The protein component of ribonuclease P poses a mixed chemical problem. The site combines exposed isoleucine, leucine and tyrosine side chains with polar groups and several lysines, so a binder has to cover a greasy patch while accommodating the charges around it.

Target sequence: MNSLKKEERLCNIKLIEKLYHSGSSFLVYPFRIIWHSSEAISEFPVQILISVPKKKFKRAVDRNLLKRRIREIYRTQKAENLFPFLNERSEKIVLGINYIGNEIAEYVSMEKKFNTAMLRLKKNISEQTCSKSL

Starting minibinder, 91 residues: EEEFEELTEEERKYIYSKFVAVKYHYFDADGDDDAFDDIDFDEMSKKDFILAASAIPALARIVKDKGLSRKQKKKKLKKVIKKFKKKRKKQ

Modelled complex:
């Protein structure tokens, strides 16, 4: 079963600060994706932070539901999609996922949009690496 | 003296990143997010950001204090955030 290990969670305060200060971002509604390249400080290619705003979702049960769904979607897709891409390229990233939707979206819709967001993330990572090579 | 007109986008990102790092590292990670409720950085005015900047030294001092446990740091950080929220409401 795909799990989210402690080392996959973005916990380092300096890395969180850098992510929100200098990270690249894009929108695939209902997600805002924030990311940057990182030196290896973990055996995993991604350190992830998931956020649901309290202002839009005042009940903790709703925020926790959204966080659990996003973690589950990420857990099922990382091994098949994002990790092989990063490992083949010997790249590591810090990743922030902010839920910016105004309501709790259907799971299947979230799954589809998250997959789209990961495809766009891979494209953005590829374009950044290519620019550095040139 | 209207110094908040000189606040650049880079300075706003700096201030934002300092608060968000504390929020996610000390509070959201533990499921304890009541300290930062009612704070929406997208809705903060220039005056709000200047006020937030004044709190950064206190936040940094607490984070760097090797003599404090994580629980003690959370308690002190929560007090700084509450003081910021109070000052923001008064203006």
């Amino acid at each position: 079963m795909n799990s989210l290990k402690k080392e996959e969670r973005l916990c380092n305060i300096k890395l969180i600060e850098k992510l929100y200060h200098s990270g690249s971002s894009f929108l695939v509604y209902p997600f805002r994706i924030i990311w940057h390249s990182s030196e290896a400080i973990s055996e995993f290619p991604v350190q992830i932070l998931i956020s649901v705003p309290k202002k839009k979702f005042k009940r903790a049960v709703d925020r926790n539901l959204l966080k659990r769904r996003i973690r589950e979607i990420y857990r099922t897709q990382k091994a098949e999609n994002l990790f092989p891409f990063l490992n083949e390229r010997s790249e590591k990233i810090v990743l922030g996922i902010n839920y910016i939707g105004n309501e709790i979206a259907e799971y299947v819709s979230m799954e589809k949009k998250f997959n789209t967001a990961m495809l766009r993330l891979k494209k953005n990572i590829s374009e950044q690496t290519c620019s550095k090579s040139l | 003296e209207e110094e908040f007109e000189e606040l650049t986008e880079e300075e706003r990102k700096y201030i934002y990143s300092k608060f968000v790092a504390v929020k996610y590292h000390y509070f959201d990670a533990d499921g304890d997010d009541d300290a930062f409720d009612d704070i929406d950085f997208d809705e903060m005015s220039k005056k709000d950001f200047i006020l937030a900047a004044s709190a950064i030294p206190a936040l940094a001092r607490i984070v760097k204090d090797k003599g404090l446990s994580r629980k003690q740091k959370k308690k002190k950080l929560k007090k700084v955030i509450k003081k910021f929220k109070k000052k923001r409401k008064k203006q």

Every structure and binding effect here is computed, not measured. At the start, the binder's first helix lies against target Ile13, Ile16, Glu17, Tyr20 and His21, while an acidic loop meets target Lys54, Lys55 and Arg63. Each design mutates the best binder so far, called the reference.

## Design 1

Is Y14R, Y24H, H25Y a gain, a loss or neutral for binding?

Result: A predicted gain. Binder Tyr25 gives up histidine's hydrogen bond to the target Cys11 backbone but spreads across Cys11, Asn12 and Ile13. Binder His24 hydrogen-bonds to target Tyr20, where tyrosine bonds to Ser51, and binder Arg14 rests more fully on target His21. Broader coverage may explain the gain, though no mutation is isolated. This becomes the reference.

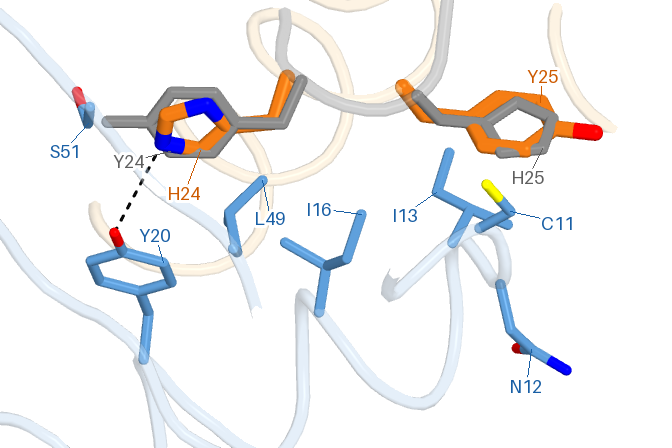
Y24H and H25Y, with old side chains gray, new ones orange and target residues, including Cys11, Ile13 and Tyr20, blue. Here and below, any dashes link polar atoms that lie close in one sampled model; the description keeps to bonds found in a majority of the models.

## Design 2

Would you expect E11Q, D28E, D34E to keep, gain or lose binding?

Result: Expected to keep it. Binder Glu28 gains a salt bridge to target Lys67, while binder position 34 loses one to target Lys54, so the two may cancel. Binder position 11 has no lasting contact either way. The reference stays.

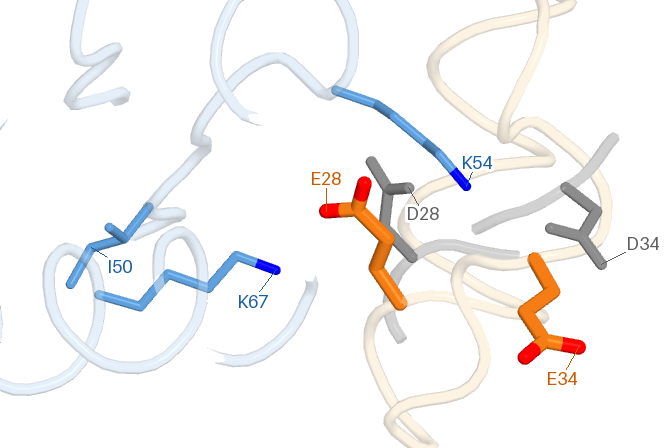
D28E and D34E with target Ile50, Lys54 and Lys67.

## Design 3

Do E10N, S17T and D33W leave binding unchanged?

Result: No, predicted binding falls sharply. In the reference, binder Glu10 hydrogen-bonds to target His21, binder Ser17 sits against target Glu17, Tyr20 and His21, and binder Asp33 pairs with target Arg63. The mutant cannot be placed reliably, so crowding by threonine's extra methyl is only a possibility.

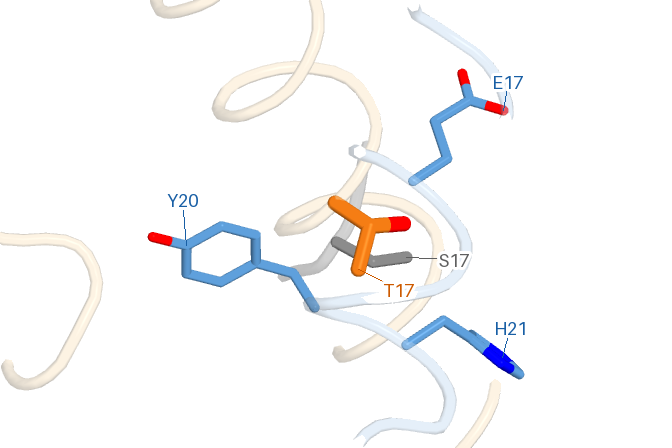
S17T with target Glu17, Tyr20 and His21.

## Design 4

Is the F4P, S17A, K23Y variant predicted to be the better binder?

Result: Yes, predicted better. Binder Ala17 keeps serine's three neighbors, while Pro4 and Tyr23 make no lasting target contact. Elsewhere, binder Lys18, His24 and Asp28 gain contacts with target Glu17, Ser51 and Lys67, respectively. Small, helix-favoring alanine may seat the helix better, though the other mutations could contribute. This becomes the reference.

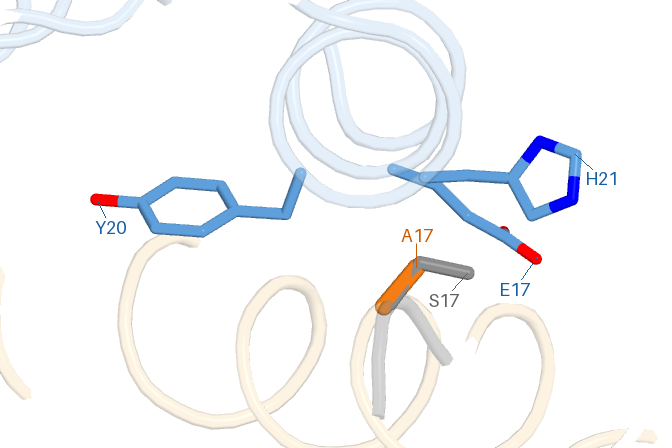
S17A with target Glu17, Tyr20 and His21.

## Design 5

Should the combination E10H, Y26W, E43Y be avoided?

Result: Yes, predicted binding drops steeply. The binder loses Glu10's hydrogen bond to target His21, Tyr26's packing against target Ile13 and Glu43's salt bridge to target Lys55. Each new ring only grazes the old partner, apparently offering little in exchange.

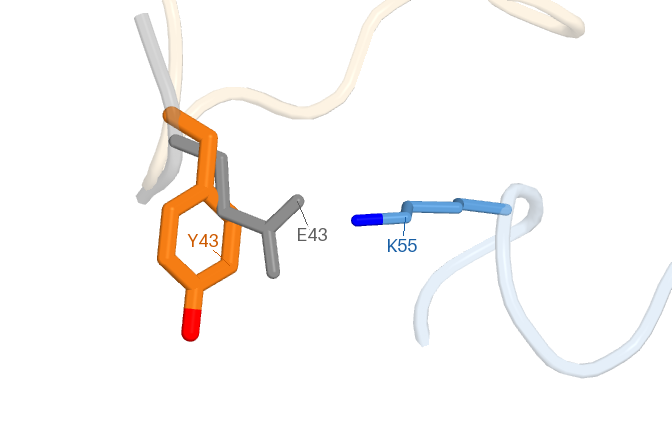
E43Y with target Lys55.

## Design 6

How would you label E10T, V63R: gain, loss or neutral?

Result: A predicted loss. On the binder's second helix, Arg63 keeps valine's contact with target Ile13 and adds a salt bridge to Glu17. However, binder Thr10 loses the hydrogen bond to target His21, and binder Tyr25 leaves target Asn12. These losses may outweigh the new charge pair.

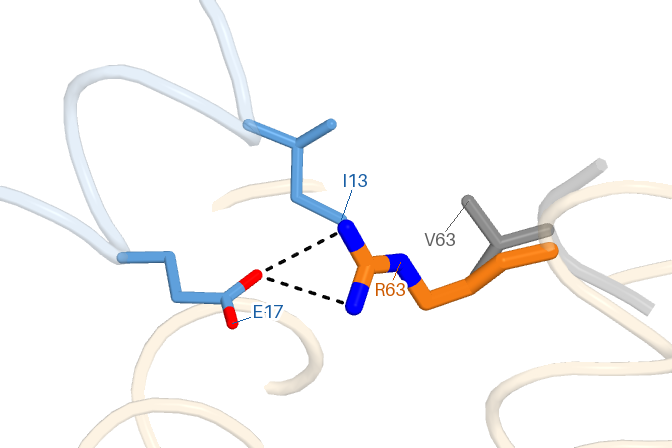
V63R with target Ile13 and Glu17.

## Design 7

Is K13Y, Y16L, Y25L likely to keep, gain or lose binding?

Result: Predicted to lose a great deal. Binder Lys13 only brushes target His21, but the leucines replace rings that cover target Tyr20 and the patch around Ile13. Lost aromatic surface is a plausible cause, with no dependable bound structure to confirm it.

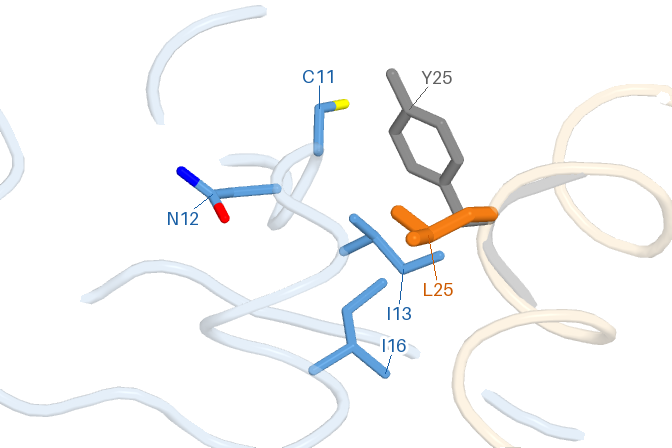
Y25L laid onto the reference pose, with target Cys11, Asn12, Ile13 and Ile16.

## Design 8

Is binding unchanged by A17D, V20I and D28L?

Result: No, computed binding goes far down. No trustworthy complex emerges. Judging from the reference, binder Asp17 would put a negative charge beside target Glu17, binder Ile20 adds bulk against target Tyr20, and binder Leu28 cannot keep the salt bridge to target Lys67.

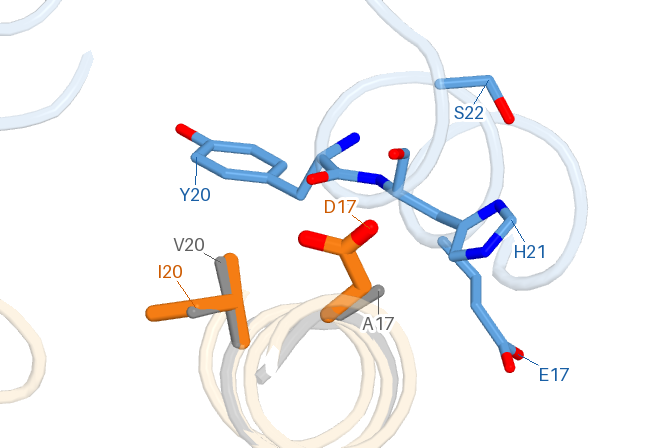
A17D and V20I laid onto the reference pose, with target Glu17, Tyr20 and His21.

## Design 9

Does A17R, K18Y, H24L make the better binder?

Result: No, predicted far worse. The mutations remove binder Lys18's salt bridge to target Glu17 and binder His24's hydrogen bond to target Tyr20, and put a long arginine in alanine's place. Any of these could matter, since the new arrangement is uncertain.

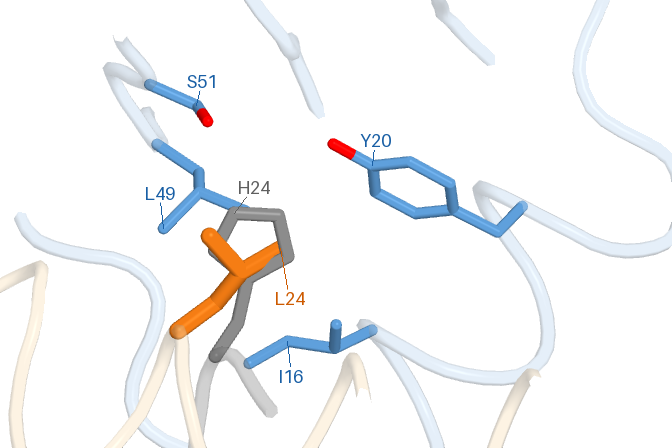
H24L with target Ile16, Tyr20, Leu49 and Ser51.

## Design 10

Should the set K18R, A21W, D28Y be avoided?

Result: Yes, predicted binding drops heavily. Binder Ala21 lies against target Ile16 and Glu17, where tryptophan may not fit. Binder Arg18 keeps its positive charge, but Tyr28 lacks the charge that pairs with target Lys67. Without a reliable pose, these remain inferences.

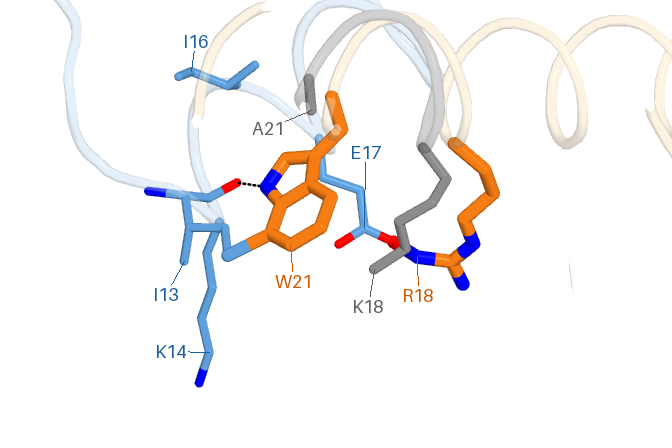
A21W and K18R with target Ile13, Ile16 and Glu17.

## Design 11

Is Y16N, V20L a gain, a loss or neutral?

Result: Predicted neutral. Binder Asn16 loses tyrosine's contact with target Tyr20, while binder Leu20 still touches that ring, as valine does. Binder His24 slips off target Ser51. Either those lost contacts matter little or leucine compensates. The reference remains Design 4.

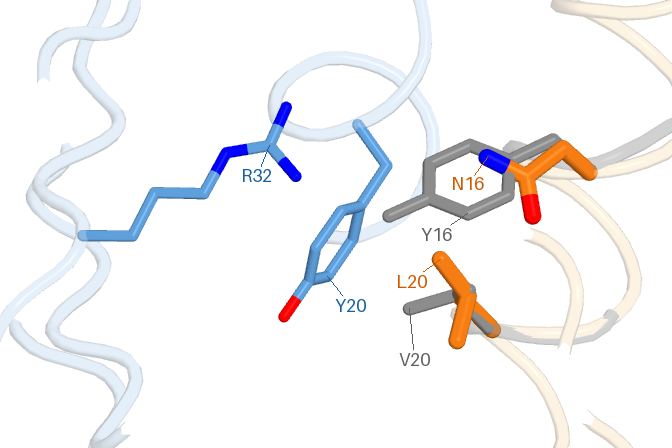
V20L and Y16N with target Tyr20 and Arg32.

## Design 12

Would K13R, R14Y, H24Y keep, gain or lose binding?

Result: Expected to lose binding. Binder Arg13 gains packing against target His21 as Tyr14 largely gives it up. Binder Tyr24 keeps histidine's neighbors but moves the hydrogen bond from target Tyr20 to Ser51. Two mutations reverse part of Design 1, suggesting that binder Arg14, His24 or both are useful.

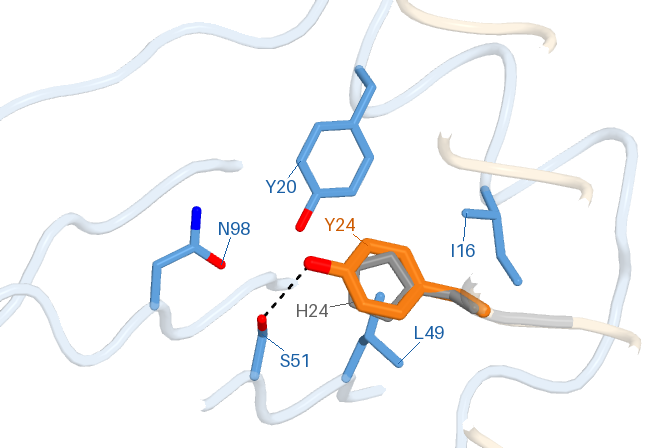
H24Y with target Ile16, Tyr20, Leu49 and Ser51.

## Design 13

Do E10K, Y25I and D42Y leave binding unchanged?

Result: No, predicted binding falls a long way. Binder Lys10 loses the hydrogen bond to target His21, and binder Tyr42 merely skims target Arg32. Binder Ile25 reaches the same four residues as tyrosine, yet its neighbors His24 and Tyr26 lose packing against target Tyr20 and Ile13, perhaps reflecting a shifted helix.

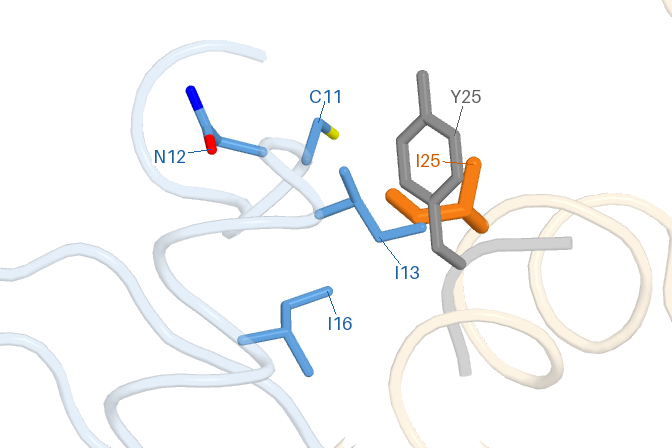
Y25I with target Cys11, Asn12, Ile13 and Ile16.

## Design 14

Is K13T, V20F, H24F predicted to bind better?

Result: No, predicted much worse. Binder Thr13 rests on target His21, and binder Phe20 stays on target Tyr20. Binder Phe24, however, cannot make histidine's hydrogen bond and loses touch with target Tyr20 and Ser51. Their hydroxyl groups may be better served by a polar ring.

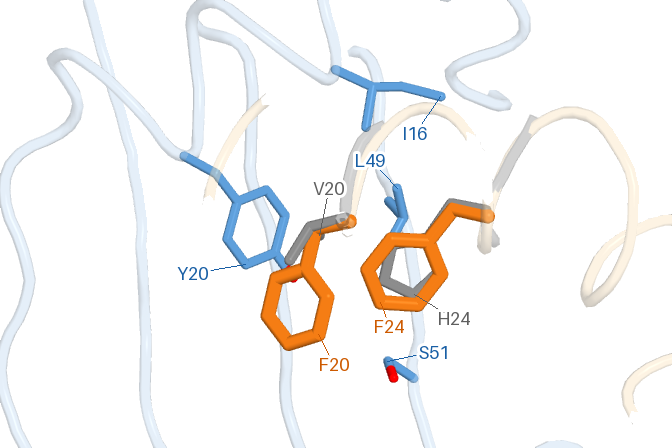
H24F and V20F with target Ile16, Tyr20, Leu49 and Ser51.

## Design 15

Is A17V, Y26S, D42N a combination to avoid?

Result: Yes, computed binding drops sharply. The mutant finds no convincing placement. Binder Val17 may crowd target Glu17, Tyr20 and His21, and binder Ser26 is probably too short to replace tyrosine against target Ile13. Binder Asp42 has no persistent contact to lose.

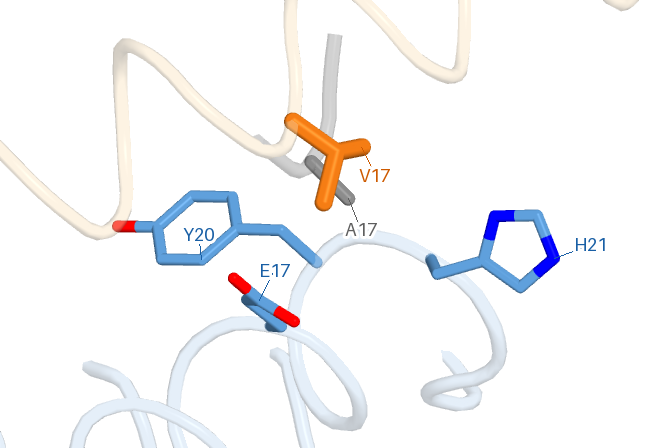
A17V with target Glu17, Tyr20 and His21.

## Design 16

Does Y16F, A17V, D33N count as gain, loss or neutral?

Result: A large predicted loss. Binder Phe16 and Val17 keep the old partners, while Asn33 trades salt bridges with target Lys54 and Arg63 for hydrogen bonds to target Arg63 and Asn64. Binder Arg14, Lys18 and Val63 lose packing as Lys13 and Ala21 gain it, suggesting that branched valine nudges the helix aside.

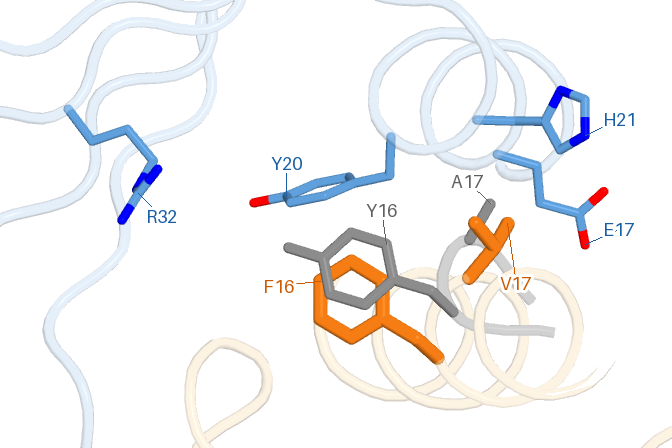
A17V and Y16F with target Glu17, Tyr20 and His21.

## Design 17

Do you expect V20I, Y23H, Y25W to keep, gain or lose binding?

Result: Expected to lose heavily. Binder Ile20 still meets target Tyr20, and binder position 23 remains unengaged. Binder Trp25 retains only target Ile13 of tyrosine's four partners, and binder His24, Tyr26 and Asp33 each lose a contact. The larger ring may be a poor shape for this patch.

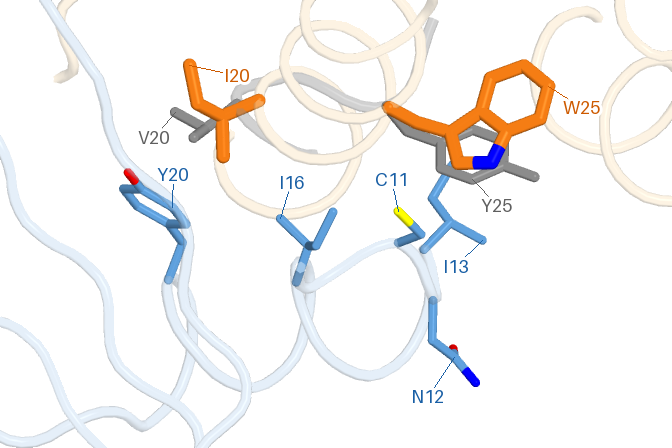
Y25W and V20I with target Cys11, Asn12, Ile13, Ile16 and Tyr20.

## Design 18

Do D33A and F49W leave binding unchanged?

Result: No, predicted binding goes up. In the binder's loop, Ala33 gives up salt bridges to target Lys54 and Arg63, while position 49 in the second helix has no lasting target contact before or after. The contacts do not explain the gain. This becomes the reference.

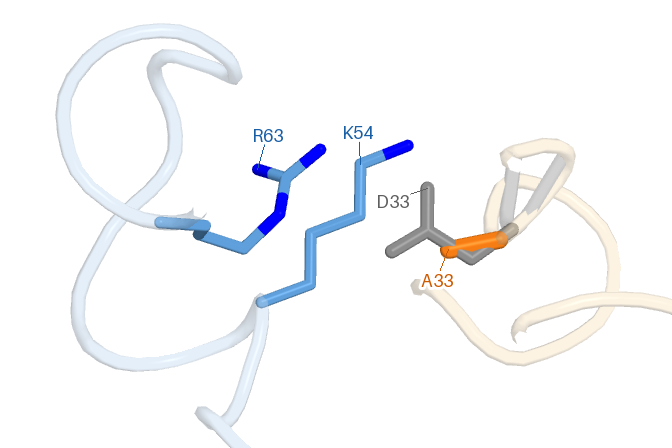
D33A with target Lys54 and Arg63.

## What the predictions favor

Design 18 is the best overall and is predicted to bind far better than the start. It carries F4P, Y14R, S17A, K23Y, Y24H, H25Y, D33A and F49W.

Final sequence: EEEPEELTEEERKRIYAKFVAVYHYYFDADGDADAFDDIDFDEMSKKDWILAASAIPALARIVKDKGLSRKQKKKKLKKVIKKFKKKRKKQ

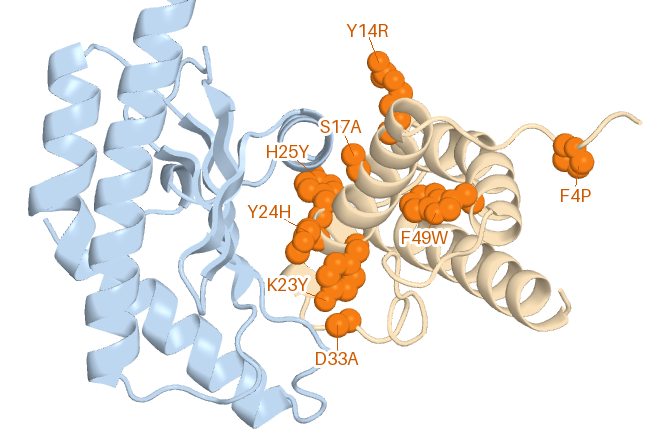
The final complex, with the target pale blue, the binder pale orange and side chains that differ from the start as orange spheres.

Because mutations come in groups, each preference is an inference. The binder's first helix carries most of the interface. There the predictions favor Glu10 hydrogen-bonding to target His21, a small Ala17 against target Glu17, Tyr20 and His21, a polar His24 bonding to target Tyr20, and Tyr25 covering the patch around target Ile13.

Binder Arg14, an aliphatic residue at 20, a small Ala21, Tyr26 and Val63 add packing. Binder Lys18 pairs with target Glu17, and binder Asp28, Asp34, Asp37 and Asp40 meet target lysines, although more salt bridges do not necessarily improve predicted binding.

The predictions argue against binders that replace Glu10, put anything larger than serine at 17, add tryptophan at 21, make 24 nonpolar, or exchange Tyr25 for leucine, isoleucine or tryptophan.